The surface that this binder covered on the Holliday junction resolvase RecU, from an unclassified Caudoviricetes virus, was a patch of helices and loops where hydrophobic side chains lay among acidic ones. All structures and binding effects described here are model predictions, not experimental findings.

Target sequence: MYTGKKFEEDFRKCAEANNLNIIRLQDGMGGYAGVNNICDFILYVKPHQLLLELKAHKGKSLPLNCITENQYKGLLEKSKFDGVIAGILINFYEYDKVYFVPIQQVATLKQSAYKSINIDYCDIVGIEIVANKKRTRYVYNISTFICDLECSPYVK

Starting binder sequence: DFIEYRNRKFDRREQAFLDLTAKLARRGGEGDLKLIPALTPFMQPASARHAEVIAAEERRQARQ

Backbone model:
Amino acid sequence: MYTGKKFEEDFRKCAEANNLNIIRLQDGMGGYAGVNNICDFILYVKPHQLLLELKAHKGKSLPLNCITENQYKGLLEKSKFDGVIAGILINFYEYDKVYFVPIQQVATLKQSAYKSINIDYCDIVGIEIVANKKRTRYVYNISTFICDLECSPYVK
Amino acid sequence: DFIEYRNRKFDRREQAFLDLTAKLARRGGEGDLKLIPALTPFMQPASARHAEVIAAEERRQARQ
Repeated sequence: MYTGKKFEEDFRKCAEANNLNIIRLQDGMGGYAGVNNICDFILYVKPHQLLLELKAHKGKSLPLNCITENQYKGLLEKSKFDGVIAGILINFYEYDKVYFVPIQQVATLKQSAYKSINIDYCDIVGIEIVANKKRTRYVYNISTFICDLECSPYVK
Repeated sequence: DFIEYRNRKFDRREQAFLDLTAKLARRGGEGDLKLIPALTPFMQPASARHAEVIAAEERRQARQ
């Protein structure tokens, strides 16, 4: 079965293969001493700091309760800093569809009393990450993702 | 090619917008109807899409 740990490992390997500055945050050990981490990765792509929480999901709609209040509030707070882009990476692994959803667009769902992030929403507001499945693992075209993100409304 | 890739992405976004907003309108709940206007700004005119495709290609080439 495809898992969140496999998603994290696949994504990190692709970022490293592209010589990108990626830092994996570990529970209580690598970030702020004595606090829970707000996301899985910090990815630096000059001049932006990307704060990324990764979710691997079976089905077409990720329940919002899969994102903890600590993650949601932390990502939203940090996204207010100039140059910081925070959000959720969702791998809908039954459909080989991977999206970056900025945390502000998660906030939009919460304000509308919606309880999930579906693929159609991701196609509208998100940035797809081109993914190719090789047997049981994914290879991501991160350079295309970065270009797409930099041309999106989420980058000034 | 990359330009064709970007144009297909825009087409998919437009189709997703039509499909999702139609579903939200049919259901008609308060949350459904609140979400529709939040999605509308993502539908761009053709000139804005063209400019975005050009800028994306320029960024891609600069990274190669």

The binder had 64 residues, so every higher residue number below belongs to the target. Its first helix ran past Asp148, Ile124 and Asp120, while its second reached from Leu109 and Tyr114 across Tyr121 to Cys151. Each candidate was made from the best design so far, called the reference, and compared with it.

## Candidate 1: position 5

With histidine in place of Tyr5, the candidate won on predicted affinity against the starting design. The tyrosine, in the first helix, had rested against Val130 and Thr144 and hydrogen-bonded to Asp148. Histidine gave up Val130 but kept the other contacts, and Phe2 now reached Thr144 too. The smaller polar ring may have let this end of the helix settle more comfortably. This candidate became the reference.

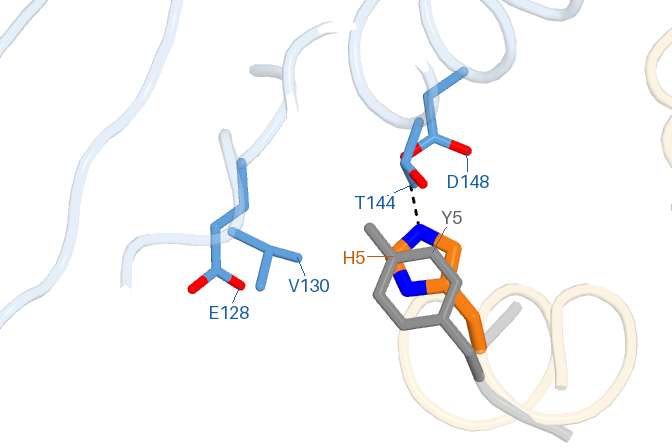
Histidine (orange) in place of Tyr5 (gray), with target residues Glu128, Val130, Thr144 and Asp148 in blue. Throughout, dashed lines are the polar contacts of just the one model drawn; the description keeps to bonds found in a majority of the models.

## Candidate 2: positions 12 and 47

Lysine in place of Arg12, with glycine in place of Ser47, was a predicted loss for binding. Lysine preserved the salt bridge to Glu128, still near the like-charged Lys97, but lost arginine's packing against Asp123. Ala16 moved from Asp120 and Ile124 to Asp123. Position 47 made no lasting target contact in either form, although glycine could have destabilized the second helix.

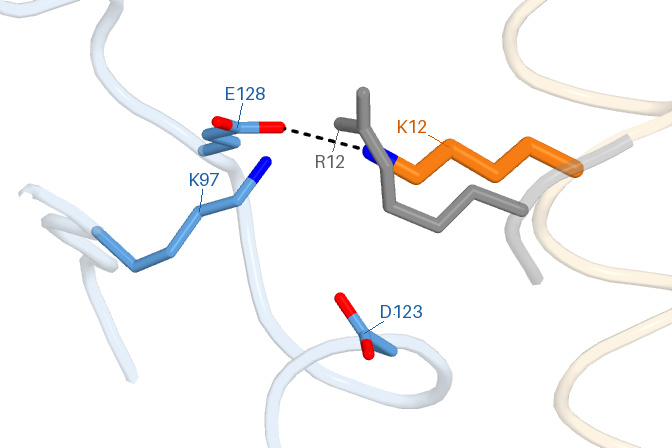
Lysine in place of Arg12, near the target's Lys97, Asp123 and Glu128.

## Candidate 3: positions 13 and 34

With leucine in place of Arg13 and glutamate in place of Lys34, the modelled hold on the target was far looser than the reference's. Arg13 had lain against Ile124 and hydrogen-bonded to its backbone, a bond that leucine's side chain cannot make. Lys34, in the second helix, had only grazed Gln111 and Ser112. The candidate could not be placed reliably on the target, and the two effects could not be separated.

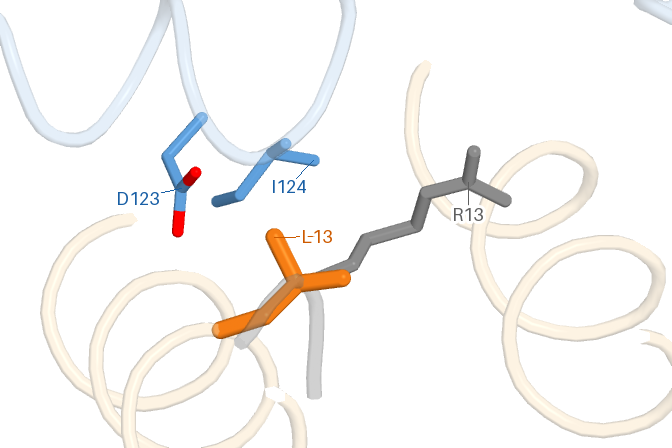
Leucine in place of Arg13, beside the target's Asp123 and Ile124.

## Candidate 4: positions 5 and 12

Carrying tyrosine in place of His5 and lysine in place of Arg12, this candidate lost to the reference on predicted affinity. Tyrosine kept the hydrogen bond to Asp148, but Phe2 left Thr144. Lysine made no stable contact, giving up both Asp123 and the salt bridge to Glu128. The result agreed with the earlier preference for histidine, though lysine may also have contributed.

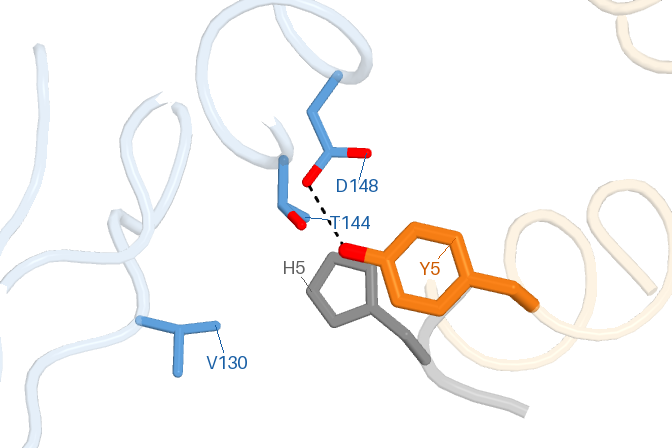
Tyrosine in place of His5, with the target's Val130, Thr144 and Asp148.

## Candidate 5: position 17

Leucine in place of Phe17 was a large loss for predicted binding. The phenylalanine, in the first helix, had pressed against Ile124 in the middle of the patch, and without it no dependable binding arrangement emerged. Since leucine is also hydrophobic, the ring's size or flat shape probably mattered.

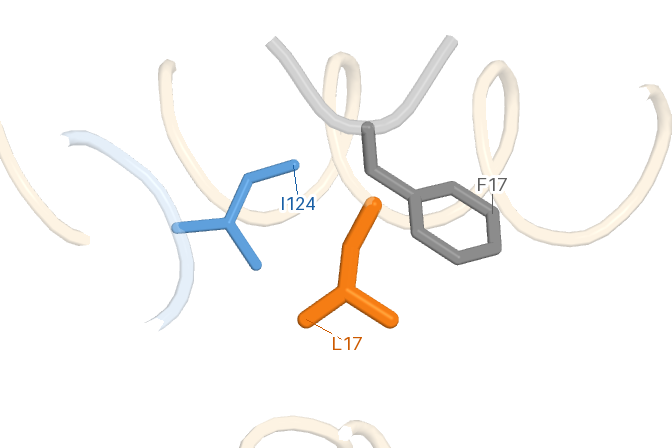
Leucine in place of Phe17, next to the target's Ile124.

## Candidate 6: positions 32 and 35

Arginine in place of Asp32 and phenylalanine in place of Leu35 made the computed hold much looser. Early in the second helix, Leu35 had nestled against Leu109 and Tyr114, while Asp32 had merely brushed Tyr114. The candidate's placement was uncertain. Crowding by the larger ring was one possible cause, and the charge reversal was another.

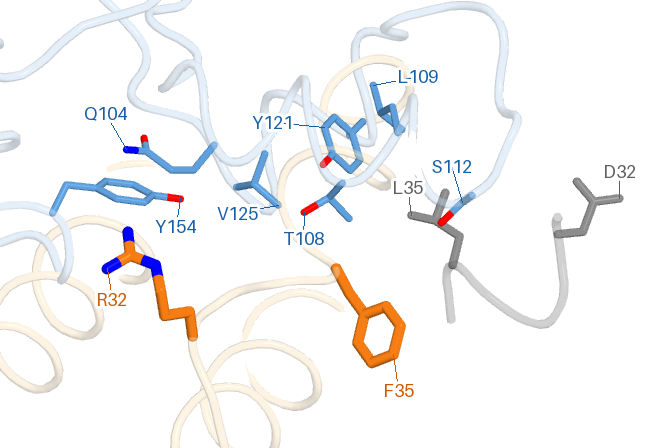
Phenylalanine in place of Leu35 and arginine in place of Asp32, overlaid on the reference's pose, with target residues including Thr108, Leu109, Ser112 and Tyr121.

## Candidate 7: positions 2 and 20

The candidate with tryptophan in place of Phe2 and isoleucine in place of Leu20 lost heavily on predicted affinity. Tryptophan stayed on Cys147 and exchanged Thr144 for Asp148. Farther along the first helix, isoleucine retained Asp120 and Tyr121 but no longer reached Ile124, and Arg27 lost its hydrogen bond to Tyr114. Branching closer to the backbone may have spoiled the fit at position 20, but tryptophan's bulk could also have been responsible.

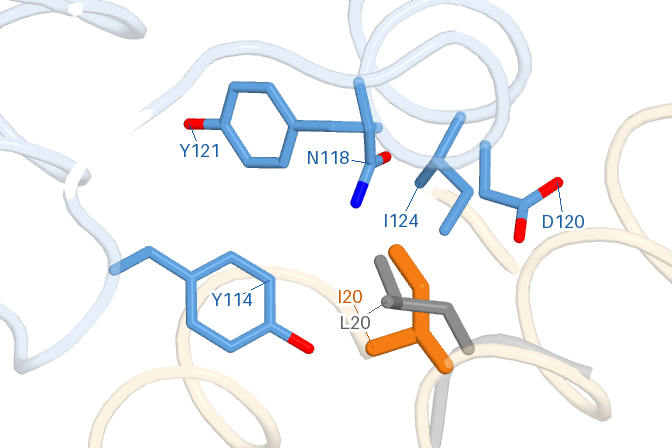
Isoleucine in place of Leu20, among target residues including Tyr114, Asp120, Tyr121 and Ile124.

## Candidate 8: positions 2 and 34

Asparagine in place of Phe2, together with tyrosine in place of Lys34, was a major loss for modelled binding. Phe2 had covered Thr144 and Cys147, whereas Lys34 had scarcely met Gln111 and Ser112. A small polar amide would plausibly replace the ring's packing poorly, but there was no trustworthy complex to show what either new residue did.

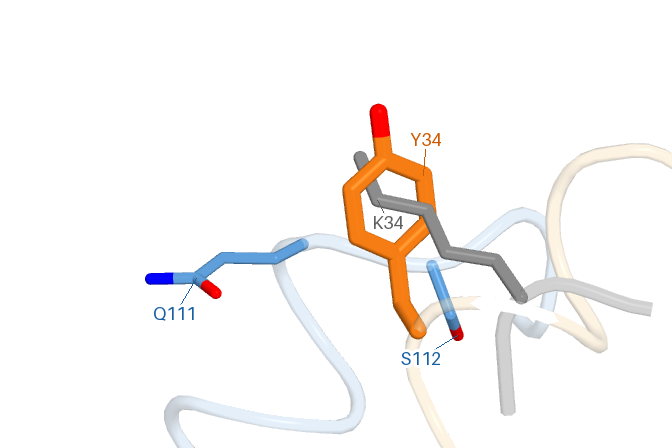
Tyrosine in place of Lys34, near the target's Gln111 and Ser112.

## Candidate 9: position 35

With tyrosine in place of Leu35, the expected hold was far looser than the reference's. Leucine had fitted against Leu109 and Tyr114, while the tyrosine candidate found no convincing position on the target. This single swap, read alongside the earlier phenylalanine, suggested that the site had too little room for an aromatic ring.

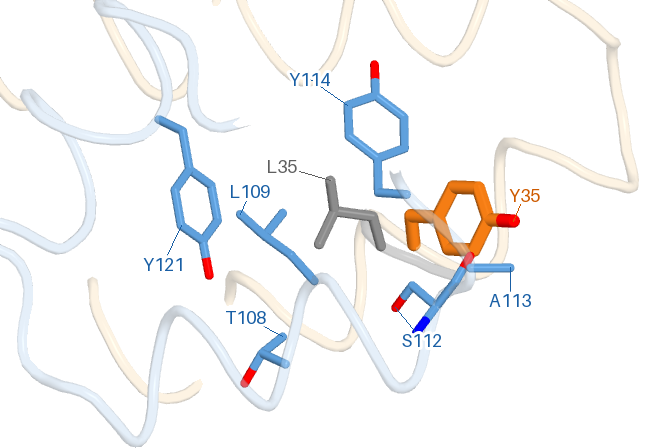
Tyrosine in place of Leu35, overlaid on the reference's pose, with target residues including Leu109, Ser112, Tyr114 and Tyr121.

## Candidate 10: positions 35 and 39

Bearing alanine in place of Leu35 and isoleucine in place of Leu39, the candidate lost on computed affinity. Alanine gave up the packing against Leu109 and Tyr114, making only a backbone hydrogen bond with the latter. Isoleucine, a turn along the helix, kept Tyr121 and Ile124 and added Val125. The binder shifted, and Arg12 lost its salt bridge to Glu128. Alanine may have underfilled its site, though its effect was not isolated.

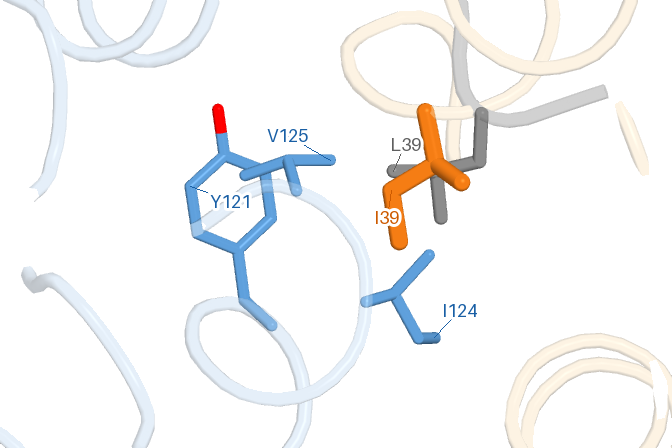
Isoleucine in place of Leu39, with the target's Tyr121, Ile124 and Val125.

## Candidate 11: positions 39 and 46

Isoleucine in place of Leu39, paired with leucine in place of Ala46, was a predicted gain for binding. Isoleucine kept Tyr121 but let go of Ile124. Leucine reached Pro153 in a target loop, where alanine had made no lasting contact. The binder shifted so that Lys9 formed a salt bridge with Asp148 and Arg6 met Cys151, while Phe2 and His5 left Thr144 and Phe2 also left Cys147.

The added hydrophobic contact with proline offered a plausible explanation, but neither swap was tested alone. Both were carried into the new reference.

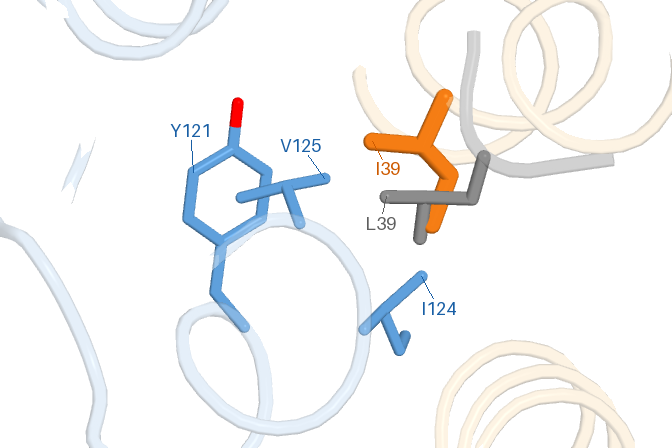
Isoleucine in place of Leu39, beside the target's Tyr121, Ile124 and Val125.

## Candidate 12: position 6

Glutamine in place of Arg6 left the predicted hold far looser than that of the new reference. This first-helix arginine had formed a salt bridge with Asp148 and leaned on Cys151, whereas neutral glutamine offered only a hydrogen bond to Asp148. The binder moved, taking Phe42 and Leu46 off Pro153 and breaking Arg13's bond to the Gly126 backbone. That wider rearrangement may have mattered more than the missing charge.

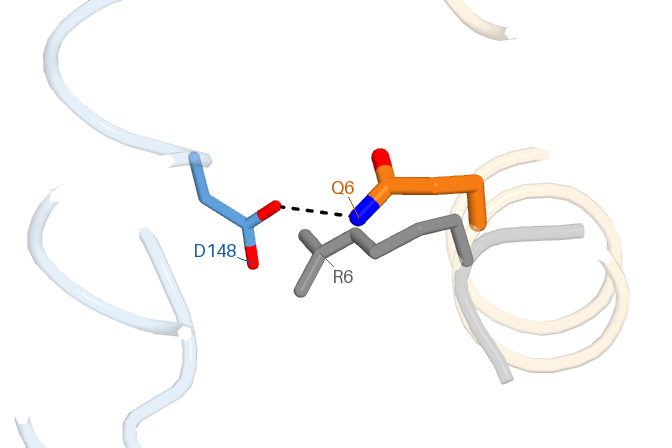
Glutamine in place of Arg6 near the target's Asp148, with the reference binder overlaid on the new pose.

## Candidate 13: positions 17 and 34

With methionine in place of Phe17 and histidine in place of Lys34, the candidate lost by a wide margin on predicted affinity. Phe17 had rested on Ile124, and Lys34 had only skimmed Ser112. As with leucine at position 17, no reliable complex emerged. This fitted a need for the aromatic ring, although histidine's share remained unknown.

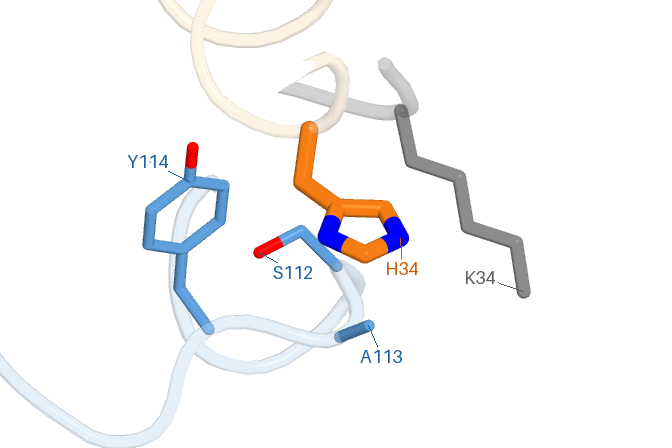
Histidine in place of Lys34, with the target's Ser112, Ala113 and Tyr114.

## Candidate 14: position 49

Phenylalanine in place of Arg49 was a severe loss for computed binding. From the second helix, arginine had hydrogen-bonded to the backbone of Glu150 and Ser152 while lying along Ser152 and Pro153. Phenylalanine, whose ring cannot donate such bonds, made no persistent contact. The binder shifted, and Lys23 lost its salt bridge to Asp120. The target loop appeared to favor a long side chain with a hydrogen-bonding tip.

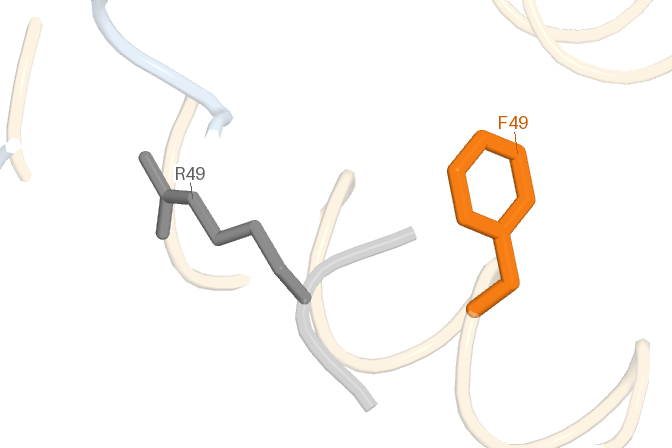
Phenylalanine in place of Arg49, with the reference binder overlaid on the new pose and no target residue close enough to draw.

## Candidate 15: positions 6 and 11

With glutamine in place of Arg6 and asparagine in place of Asp11, the modelled hold was firmer than the reference's. Glutamine again replaced the salt bridge to Asp148 with a hydrogen bond, but this time stayed against Cys151. Phe2 gained Cys147 and Cys151, and His5 regained its bond to Asp148.

Because glutamine alone had fared so poorly, the difference lay with Asn11. Neither residue at position 11 touched the target consistently, so direct contacts did not explain it. Removing a negative charge may have offset the loss of a positive one near this acidic surface. Both swaps entered the reference.

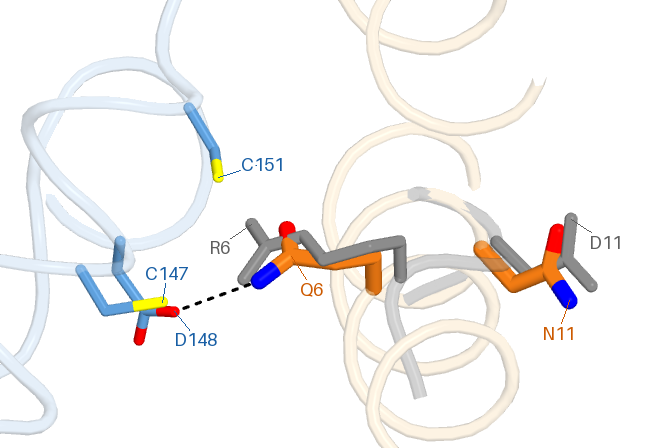
Glutamine in place of Arg6 and asparagine in place of Asp11, with the target's Cys147, Asp148 and Cys151.

## Candidate 16: positions 6 and 13

The candidate with leucine in place of Gln6 and tyrosine in place of Arg13 lost on expected affinity. Leucine kept Cys151 but could not hydrogen-bond to Asp148, and Phe2 slipped off Cys151. Tyrosine lay against Asp123 and Ile124, preserving arginine's bond to the backbone of Gly126 but not that of Ile124. Either missing hydrogen bond could have contributed.

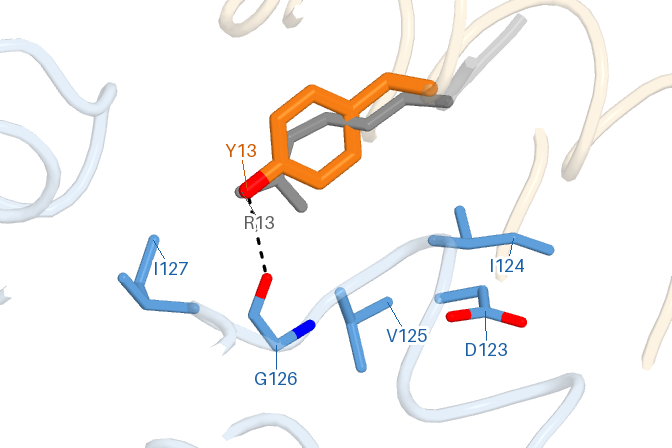
Tyrosine in place of Arg13, beside the target segment from Asp123 to Ile127.

## Candidate 17: position 58

Leucine in place of Glu58 was a large predicted loss for binding. Neither side chain, late in the second helix, made sustained contact with the target, so the interface offered no explanation. Glutamate might have stabilized the helix by pairing with nearby binder arginines.

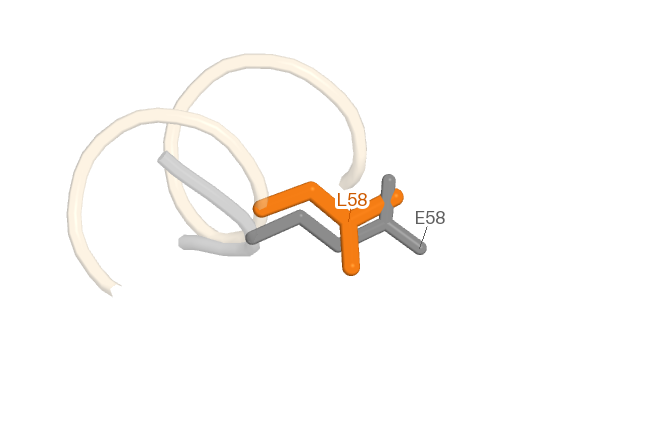
Leucine in place of Glu58, with no target residue near enough to draw.

## Candidate 18: position 49

With lysine in place of Arg49, the predicted hold was about as firm as the reference's. Lysine kept the packing along Cys151, Ser152 and Pro153, and hydrogen-bonded to the backbone of Val155 instead of Glu150 and Ser152. Unlike phenylalanine, it offered a flexible chain and a charged donor, which apparently sufficed. The reference retained arginine.

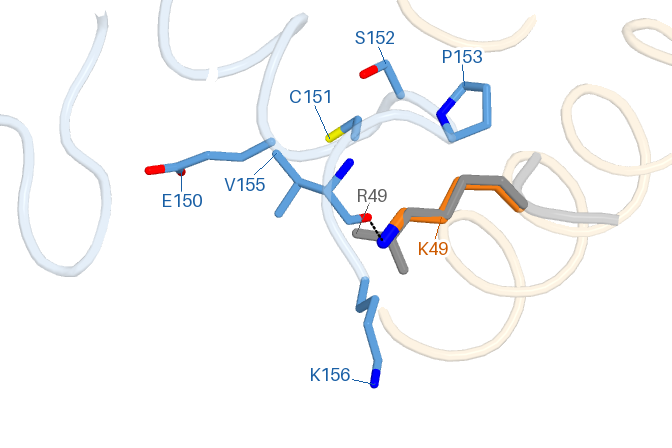
Lysine in place of Arg49, with target residues including Glu150, Ser152, Pro153 and Val155.

## The resulting design and its interface

Candidate 15 was the best overall, with predicted binding far better than the starting design's. It carried histidine in place of Tyr5, glutamine in place of Arg6, asparagine in place of Asp11, isoleucine in place of Leu39 and leucine in place of Ala46.

Final binder sequence: DFIEHQNRKFNRREQAFLDLTAKLARRGGEGDLKLIPAITPFMQPLSARHAEVIAAEERRQARQ

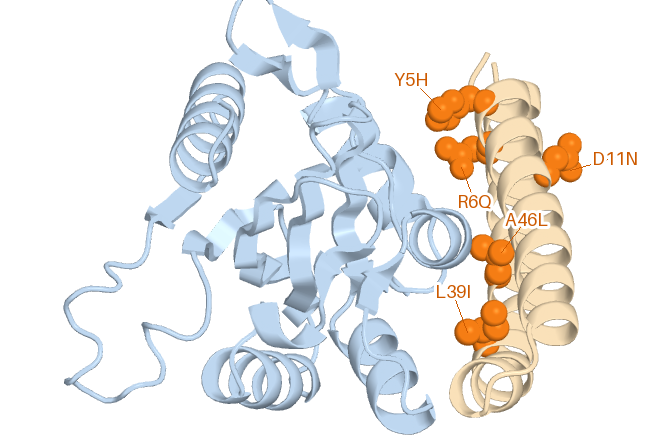
The final complex, with the target in pale blue, the binder in pale orange and the side chains changed from the start as orange spheres.

The predictions favored a closely fitted hydrophobic center, with the binder's Phe17, Leu20 and Phe42 around the target's Ile124. Position 17 appeared to need its aromatic ring, and position 35 a medium aliphatic side chain against Leu109 and Tyr114. Ile39 on Tyr121 and Leu46 on Pro153 were favored as a pair.

Around that center, the models favored polar partners for the target's acids and exposed backbone. His5, Gln6 and Lys9 converged on Asp148, beside Phe2 on Cys147 and Cys151, and Lys23 paired with Asp120. Arg13 bonded to the backbone of Ile124 and Gly126, while either arginine or lysine at position 49 suited the loop around Pro153.

The clearest predicted things to avoid were leucine at position 17, tyrosine at 35, phenylalanine at 49, leucine at 58, and glutamine at 6 without asparagine at 11. Positions 11 and 58 mattered despite lacking stable target contacts, so the binder's charge and helix stability probably deserved as much care as its contact surface.